Minibinder design against a Tolypothrix DUF2808 domain-containing protein

Target: MITPSPTLSPTAGTRTAYFTQPPSLLKASTTYNRVSEPGAVYYFTINLPENAGEPLQKITIQQREGLEYIRFQLDKSIAFEGTESQEGQKLELKDISSDQKTQTVSIAFNPPVSPGKKITIGLQARQNPQFDGVYLFGVTAFPQGEKSHSQFLGFGRLHFYRRN

Starting binder: QPPDYSNFTEADRDRFLDLQNRLAEEFSERERARYLEEMRQIARRDKAPPSPIHLPRPIDSDGRNLSGTLYMNGNGVELQ

Predicted complex (target, then binder):
Amino acid sequence: MITPSPTLSPTAGTRTAYFTQPPSLLKASTTYNRVSEPGAVYYFTINLPENAGEPLQKITIQQREGLEYIRFQLDKSIAFEGTESQEGQKLELKDISSDQKTQTVSIAFNPPVSPGKKITIGLQARQNPQFDGVYLFGVTAFPQGEKSHSQFLGFGRLHFYRRN
Amino acid sequence: QPPDYSNFTEADRDRFLDLQNRLAEEFSERERARYLEEMRQIARRDKAPPSPIHLPRPIDSDGRNLSGTLYMNGNGVELQ
């Protein structure tokens, strides 16, 4: 028998992954909500349902609205199971990076997060914005896979206030 | 019940999912209507089985996002 045909390449034969049941953004909050305060942590809590169909590989958090762009200290940013008030096991990150042009932070997990977990990402701000008001952060989830459809989870909304 | 894409071609599913993301983050009512209509055409064309799609709900919404449940069926997509 001749062995003519190679196996399909991973790219050519790879199905595009997508969440059968999407994750949900449960909460966005900050440890300090006053303008100009240094060192606040912005928490984003996400539920990955048991029937998600795929592990969670990456989250992006993009500032989509606000009077000024917020800069983060990525080396001080974390991810963990549970919530900011009941922190569970720390999640190991493959990478955490930012793109100043798009105001996007990317958080990649290794291993990807298994379905059936609630997780929280804490981004440490260098400084709260000096202009009071609403700041919107678009949160997007990516399933595991070389080719994947992301899922937009909605906006986290943070409000910063002046002192009187 | 999760969304049921089992009748979609891969290309139609990929386009539908892209439109769903665009719809969820779009503030323009006109653009949202345009995305919804294309999604409806895809679901009708592929004879989508009945199932819900829960659009993202902003945690502290200021009313700018489309929210709620879309219902796929063989006639397309209906907003609930």

All structures and binding changes here are computed predictions, and none has been confirmed by measurement.

1. E25D+R64L. Binder E25, on the first helix, forms a salt bridge with target R64 and rests against target F152. The binder's own R64, on its second strand, pairs with target E65. With these replacements, predicted affinity falls sharply. No reliable complex emerges, perhaps because aspartate has less reach and leucine no charge, putting both salt bridges at risk.

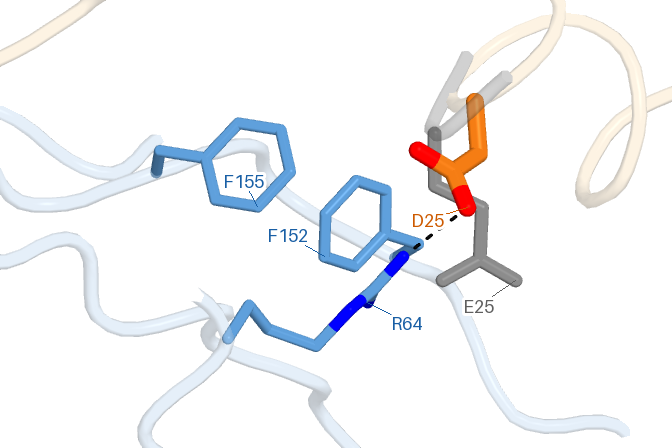
E25D near target R64, F152 and F155, with the old side chain gray, the new one orange and target residues blue. Each close-up shows one of several predicted models, with close polar atoms joined by dashes; some don't hold up in repeat predictions, and the text doesn't count them.

2. F27Q+R64M. Binder F27, in the loop after the first helix, lies against target F155, and binder R64 pairs with target E65. Checked in silico, this looks like a large downgrade. Neither new residue keeps a stable contact, so losing an aromatic contact and a charge pair together is the likely cost.

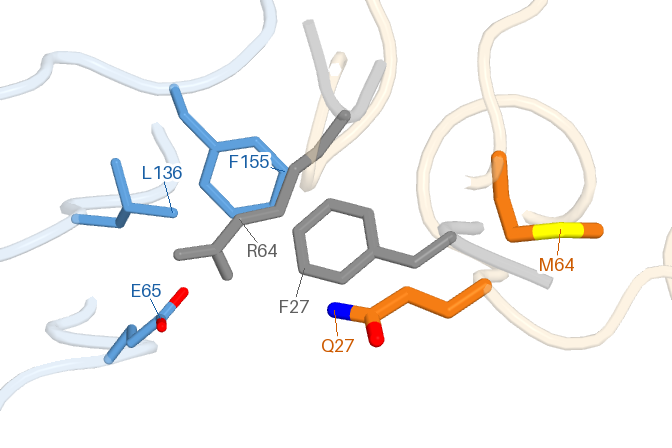
F27Q+R64M near target E65, L136 and F155.

3. L17Y+E25D. On the first helix, L17 contacts target Y18 and H149, while E25 reaches target R64 and F152. The model expects binding to fall steeply. It finds no dependable placement. Tyrosine may crowd the leucine's site, although the shorter acid, shared with mutant 1, could also be responsible.

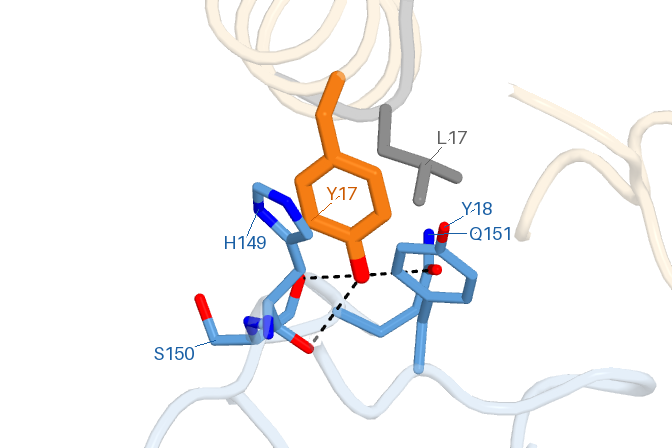
L17Y near target Y18, H149, S150 and Q151.

4. N21A+N65G. Binder N21, on the first helix, hydrogen-bonds to the backbone of target S150 and F152 and leans on Q151 and F152. Second-strand N65 touches target F155. Predicted affinity drops far below that of the running best. The binding mode becomes uncertain: alanine cannot make the amide's hydrogen bonds, and glycine may loosen the strand.

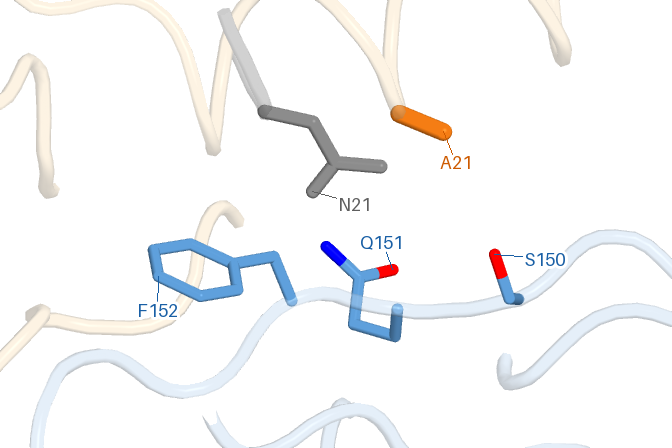
N21A near target S150, Q151 and F152.

5. N21V+P56I. Binder N21 bonds to the target backbone, and P56, on the first strand, sits against target F152, L153 and G154. In silico, the mutant looks much weaker. Again no convincing complex forms. Valine, like alanine, lacks a polar group, which suggests the amide matters, though the lost proline may contribute.

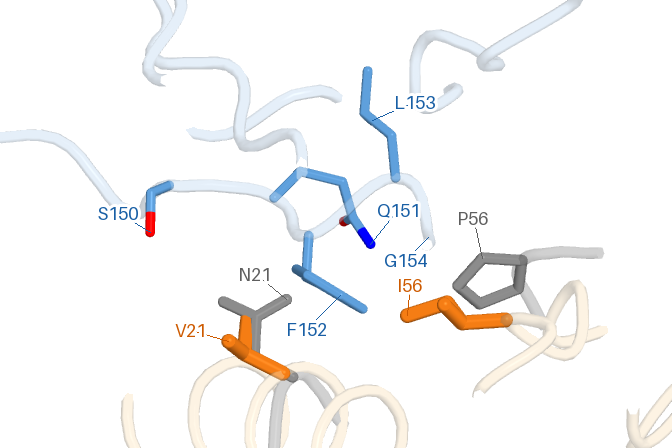
N21V+P56I laid onto the earlier design's pose, near target S150 and Q151 through G154.

6. P3A+D60L. Binder P3, in the N-terminal loop, grazes target T20 and Q21, and first-strand D60 rests on target R157. The model expects binding to hold about level. A3 makes a backbone hydrogen bond with target T20, plausibly using the NH that proline lacks, and binder P2 and H54 gain contacts nearby. L60 has no lasting contact, so gains and losses may cancel. The starting design remains the running best.

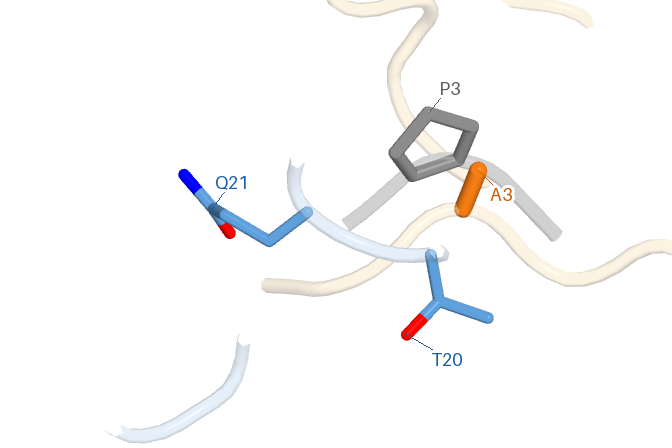
P3A near target T20 and Q21.

7. E25D+R64Y. Binder E25 and R64 form salt bridges with target R64 and E65, respectively. With this pair, computed affinity falls heavily. The binder has no well-defined placement. Tyrosine, like leucine and methionine, cannot supply the positive charge, but neither position has been changed alone.

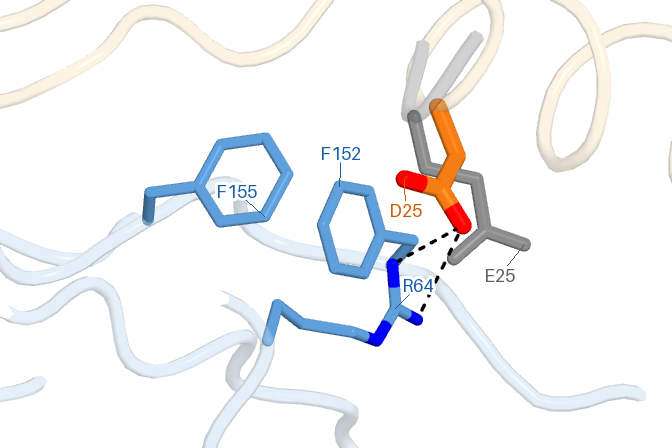
E25D near target R64, F152 and F155.

8. A24Q+P58E. Binder A24, on the first helix, touches target F152, and first-strand P58 only brushes target F155. Checked in silico, this looks like an upgrade, and it becomes the running best. Q24 keeps the F152 contact and adds a hydrogen bond to its backbone. E58 lies against target L136 and forms a salt bridge with R157. Binder R57 and I59 gain backbone bonds to target F155, although P56 leaves F152. Removing proline may let the strand pair more regularly, but either replacement could drive the gain.

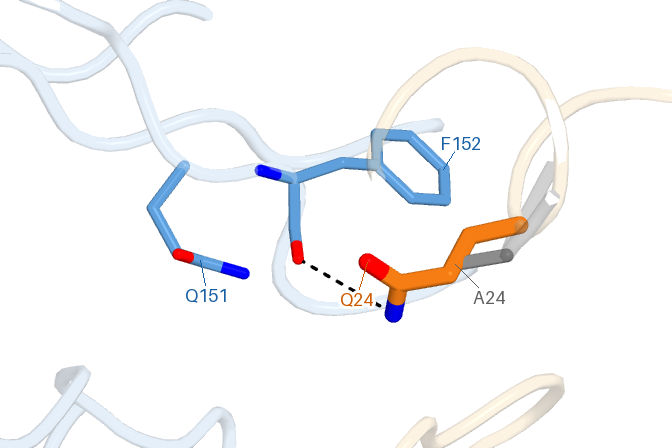
A24Q near target Q151 and F152.

9. L17G+D60N. Binder L17 contacts target Y18 and H149, and D60 now shares a backbone hydrogen bond with target A28. The model expects a large fall in binding. The binder shifts, both new residues only skim the target, and binder R57 loses its bond to target F155. Glycine removes a hydrophobic contact and probably weakens the helix, while the effect of N60 cannot be separated.

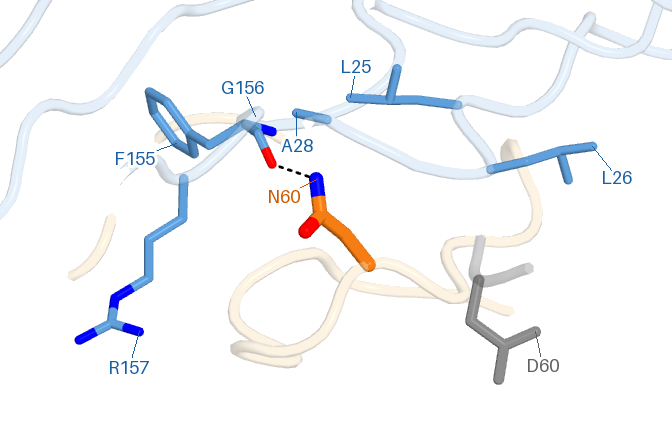
D60N near target L25, L26, A28 and F155 through R157, with the old binder laid onto the new pose.

10. D18L+E58M. Binder D18, on the first helix, lightly touches target H149, while E58 contacts target L136 and pairs with R157. Predicted affinity falls sharply. Neither new side chain stays in contact, the binder moves, and the backbone bond from its R57 to target F155 disappears. Methionine cannot pair with arginine's charge, which seems the likelier cause given how little D18 touched.

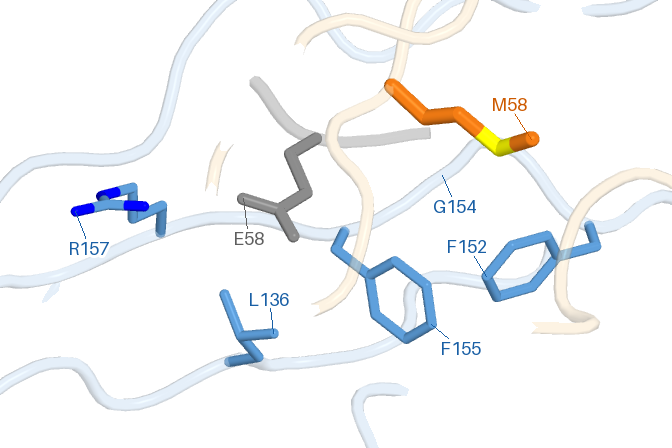
E58M near target L136, F152, G154, F155 and R157.

11. I59E+D60T. Binder I59 nestles against target L25, L26, K27 and G154 and makes backbone bonds with F155 and R157. Binder D60 bonds to the backbone of target A28. In silico, this looks like a major downgrade. No trustworthy complex results, possibly because glutamate brings a charge into a largely nonpolar site at the center of the strand pairing.

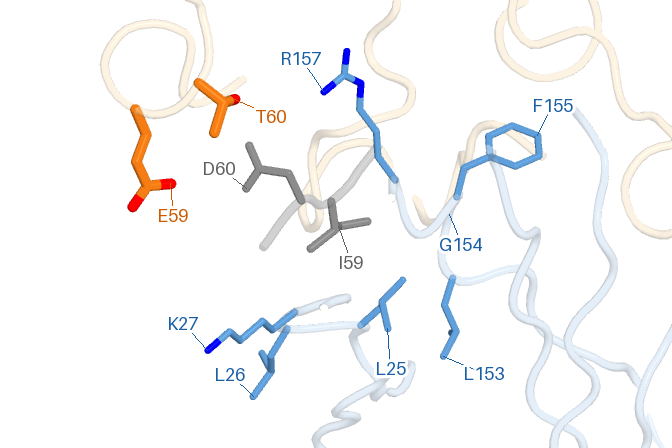
I59E+D60T laid onto the earlier design's pose, near target L25 through K27, L153 through F155, and R157.

12. Q24A+R57M. Binder Q24 touches target F152 and bonds to its backbone, and first-strand R57 pairs with the backbone of target F155. The model expects much weaker binding. A24 still touches F152 but has no hydrogen bond, M57 retains the backbone pairing, and binder I59 loses target G154. The missing amide is a plausible cause, though these small contact changes hardly explain so large a drop.

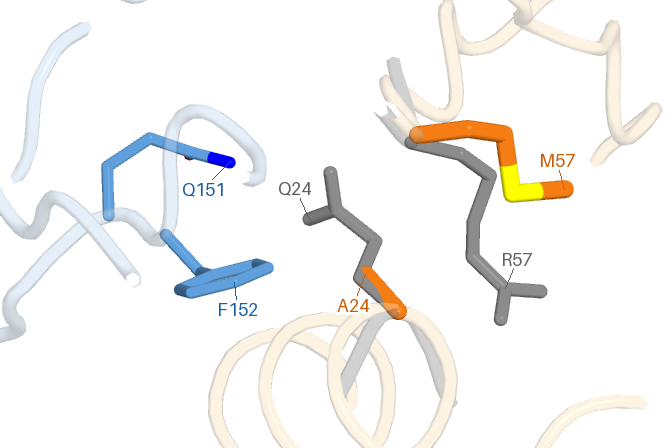
Q24A+R57M near target Q151 and F152.

13. Q24F+F27H. Binder Q24 bonds to target F152, and F27 rests on target F155. With these replacements, modelled affinity falls a long way. F24 contacts F152 without a hydrogen bond, and H27 leaves F155, only grazing target R64 and E65. Extra aromatic surface at 24 apparently cannot offset losing both the amide and the phenylalanine at 27.

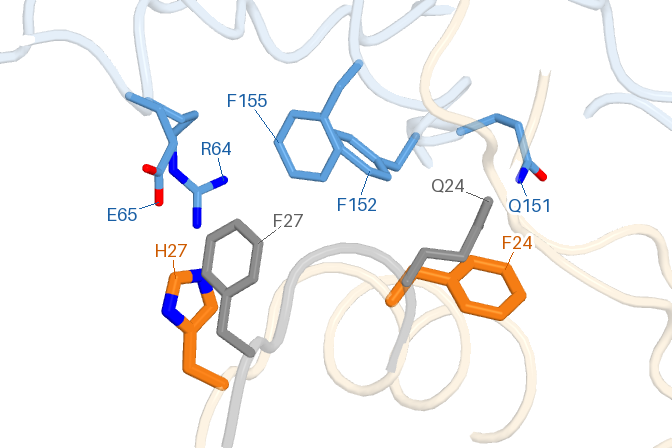
Q24F+F27H near target R64, E65, Q151, F152 and F155.

14. M39L+G68E. Neither M39, on the binder's second helix, nor G68, on its second strand, has a stable target contact. Checked in silico, the pair looks like an upgrade and becomes the running best. Both new residues also stay off the target, and the only gain is a backbone hydrogen bond between binder E25 and target R64. The contacts explain little, though a steadier binder fold is possible.

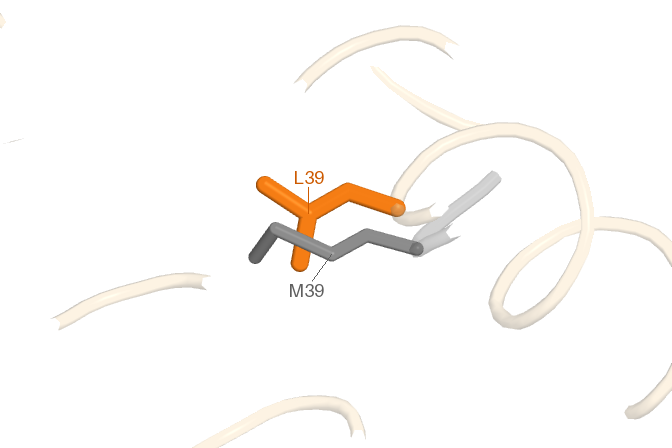
M39L, with no target residue close enough to be drawn.

15. L17Q+D46P. Binder L17 lies against target Y18 and H149, while second-helix D46 makes no lasting contact. The model expects binding to fall greatly. It cannot place the binder with confidence. Like tyrosine and glycine, glutamine may be a poor match for leucine's compact nonpolar shape, but proline could also disrupt the second helix.

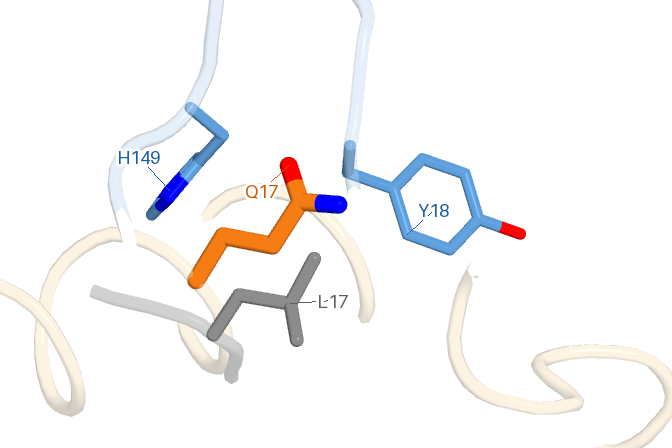
L17Q laid onto the earlier design's pose, near target Y18 and H149.

16. I59V+N65E. Binder I59 contacts target L25 through K27 and G154 and pairs with the backbone of F155 and R157. Binder N65 no longer has a stable contact. Predicted affinity rises, making this the running best. V59 keeps all but the G154 contact, and binder E65 stays off the target. Binder F27 gains target R64 and P56 gains target L153, while E25 loses its recent backbone bond. Valine remains nonpolar and suited to a strand, and its smaller size may ease the fit, though N65E may share the credit.

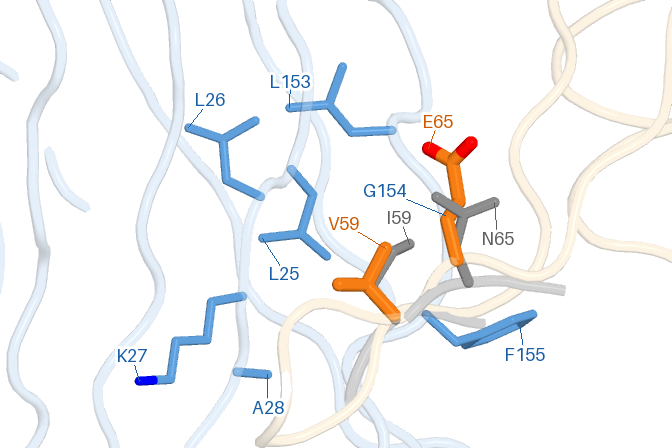
I59V+N65E near target L25 through A28 and L153 through F155.

17. R13Y+D60K. First-helix R13 lies against target Y18, and binder D60 bonds to the backbone of target A28 and rests on R157. In silico, this looks like a severe downgrade. Y13 keeps Y18 and adds target P6 and L8, but the binder shifts and K60 loses the A28 bond. Lysine may be repelled by target K27 and R157, although neutral residues at 60 have also featured in predicted losses.

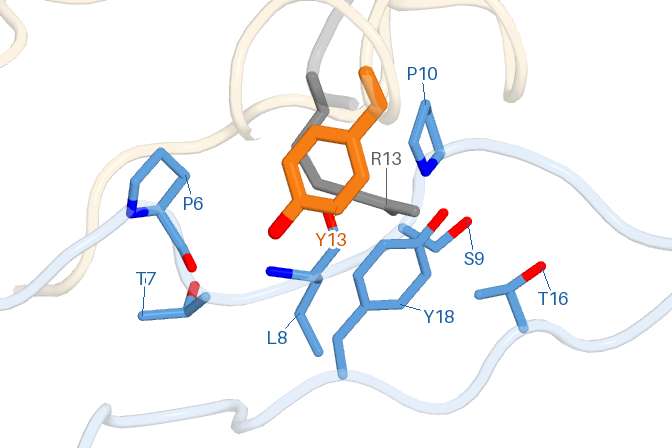
R13Y near target P6 through P10, T16 and Y18.

18. R57Y+G63A. Binder R57 pairs with the backbone of target F155, and second-strand G63 just reaches target L26 and K27. The model expects binding to fall sharply. No clear binding mode remains. Both side chains grow bulkier near the backbone and might disturb the strands, but no contacts are available to confirm this.

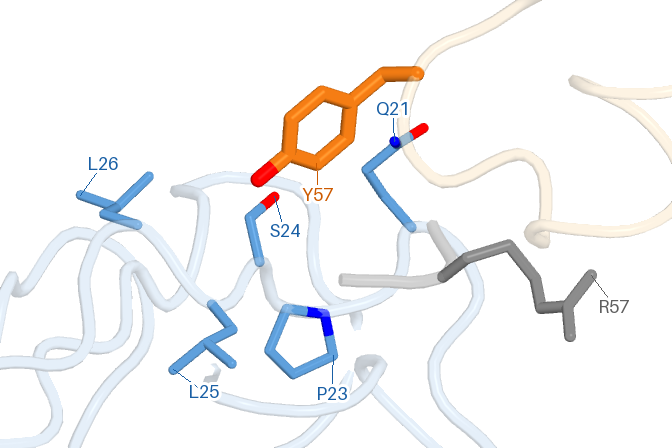
R57Y laid onto the earlier design's pose, near target Q21 and P23 through L26.

The best design is mutant 16, which carries A24Q+M39L+P58E+I59V+N65E+G68E. It is predicted to bind far better than the start, with a confidently modelled interface.

Final binder: QPPDYSNFTEADRDRFLDLQNRLQEEFSERERARYLEELRQIARRDKAPPSPIHLPREVDSDGRELSETLYMNGNGVELQ

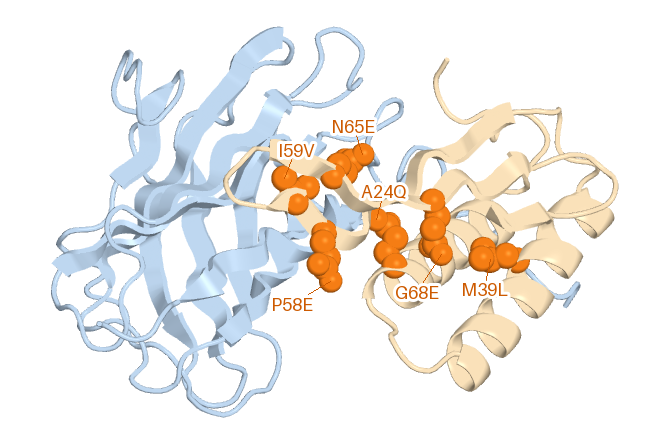
The whole final complex, with the target pale blue, the binder pale orange and side chains that differ from the start as orange spheres.

Because replacements came in pairs, preferences at single positions are inferences. The predictions favor a binder strand at 57 to 61 whose backbone pairs with target F155, R157 and A28. It does best with an acid rather than proline at 58, facing target R157, and a branched nonpolar residue at 59, against target L25 through K27. Along the first helix, they favor leucine at 17 against target Y18 and H149, and amides at 21 and 24 that bond to the target backbone at S150 and F152. Glutamate at 25 and phenylalanine at 27 cover target F152 and F155, respectively.

The predictions argue against removing those amides, shortening binder E25, putting a charge at 59 or lysine at 60, and making 27 polar. Binder R57 and R64 also seem best retained, although the final contacts do not show why their side chains would matter.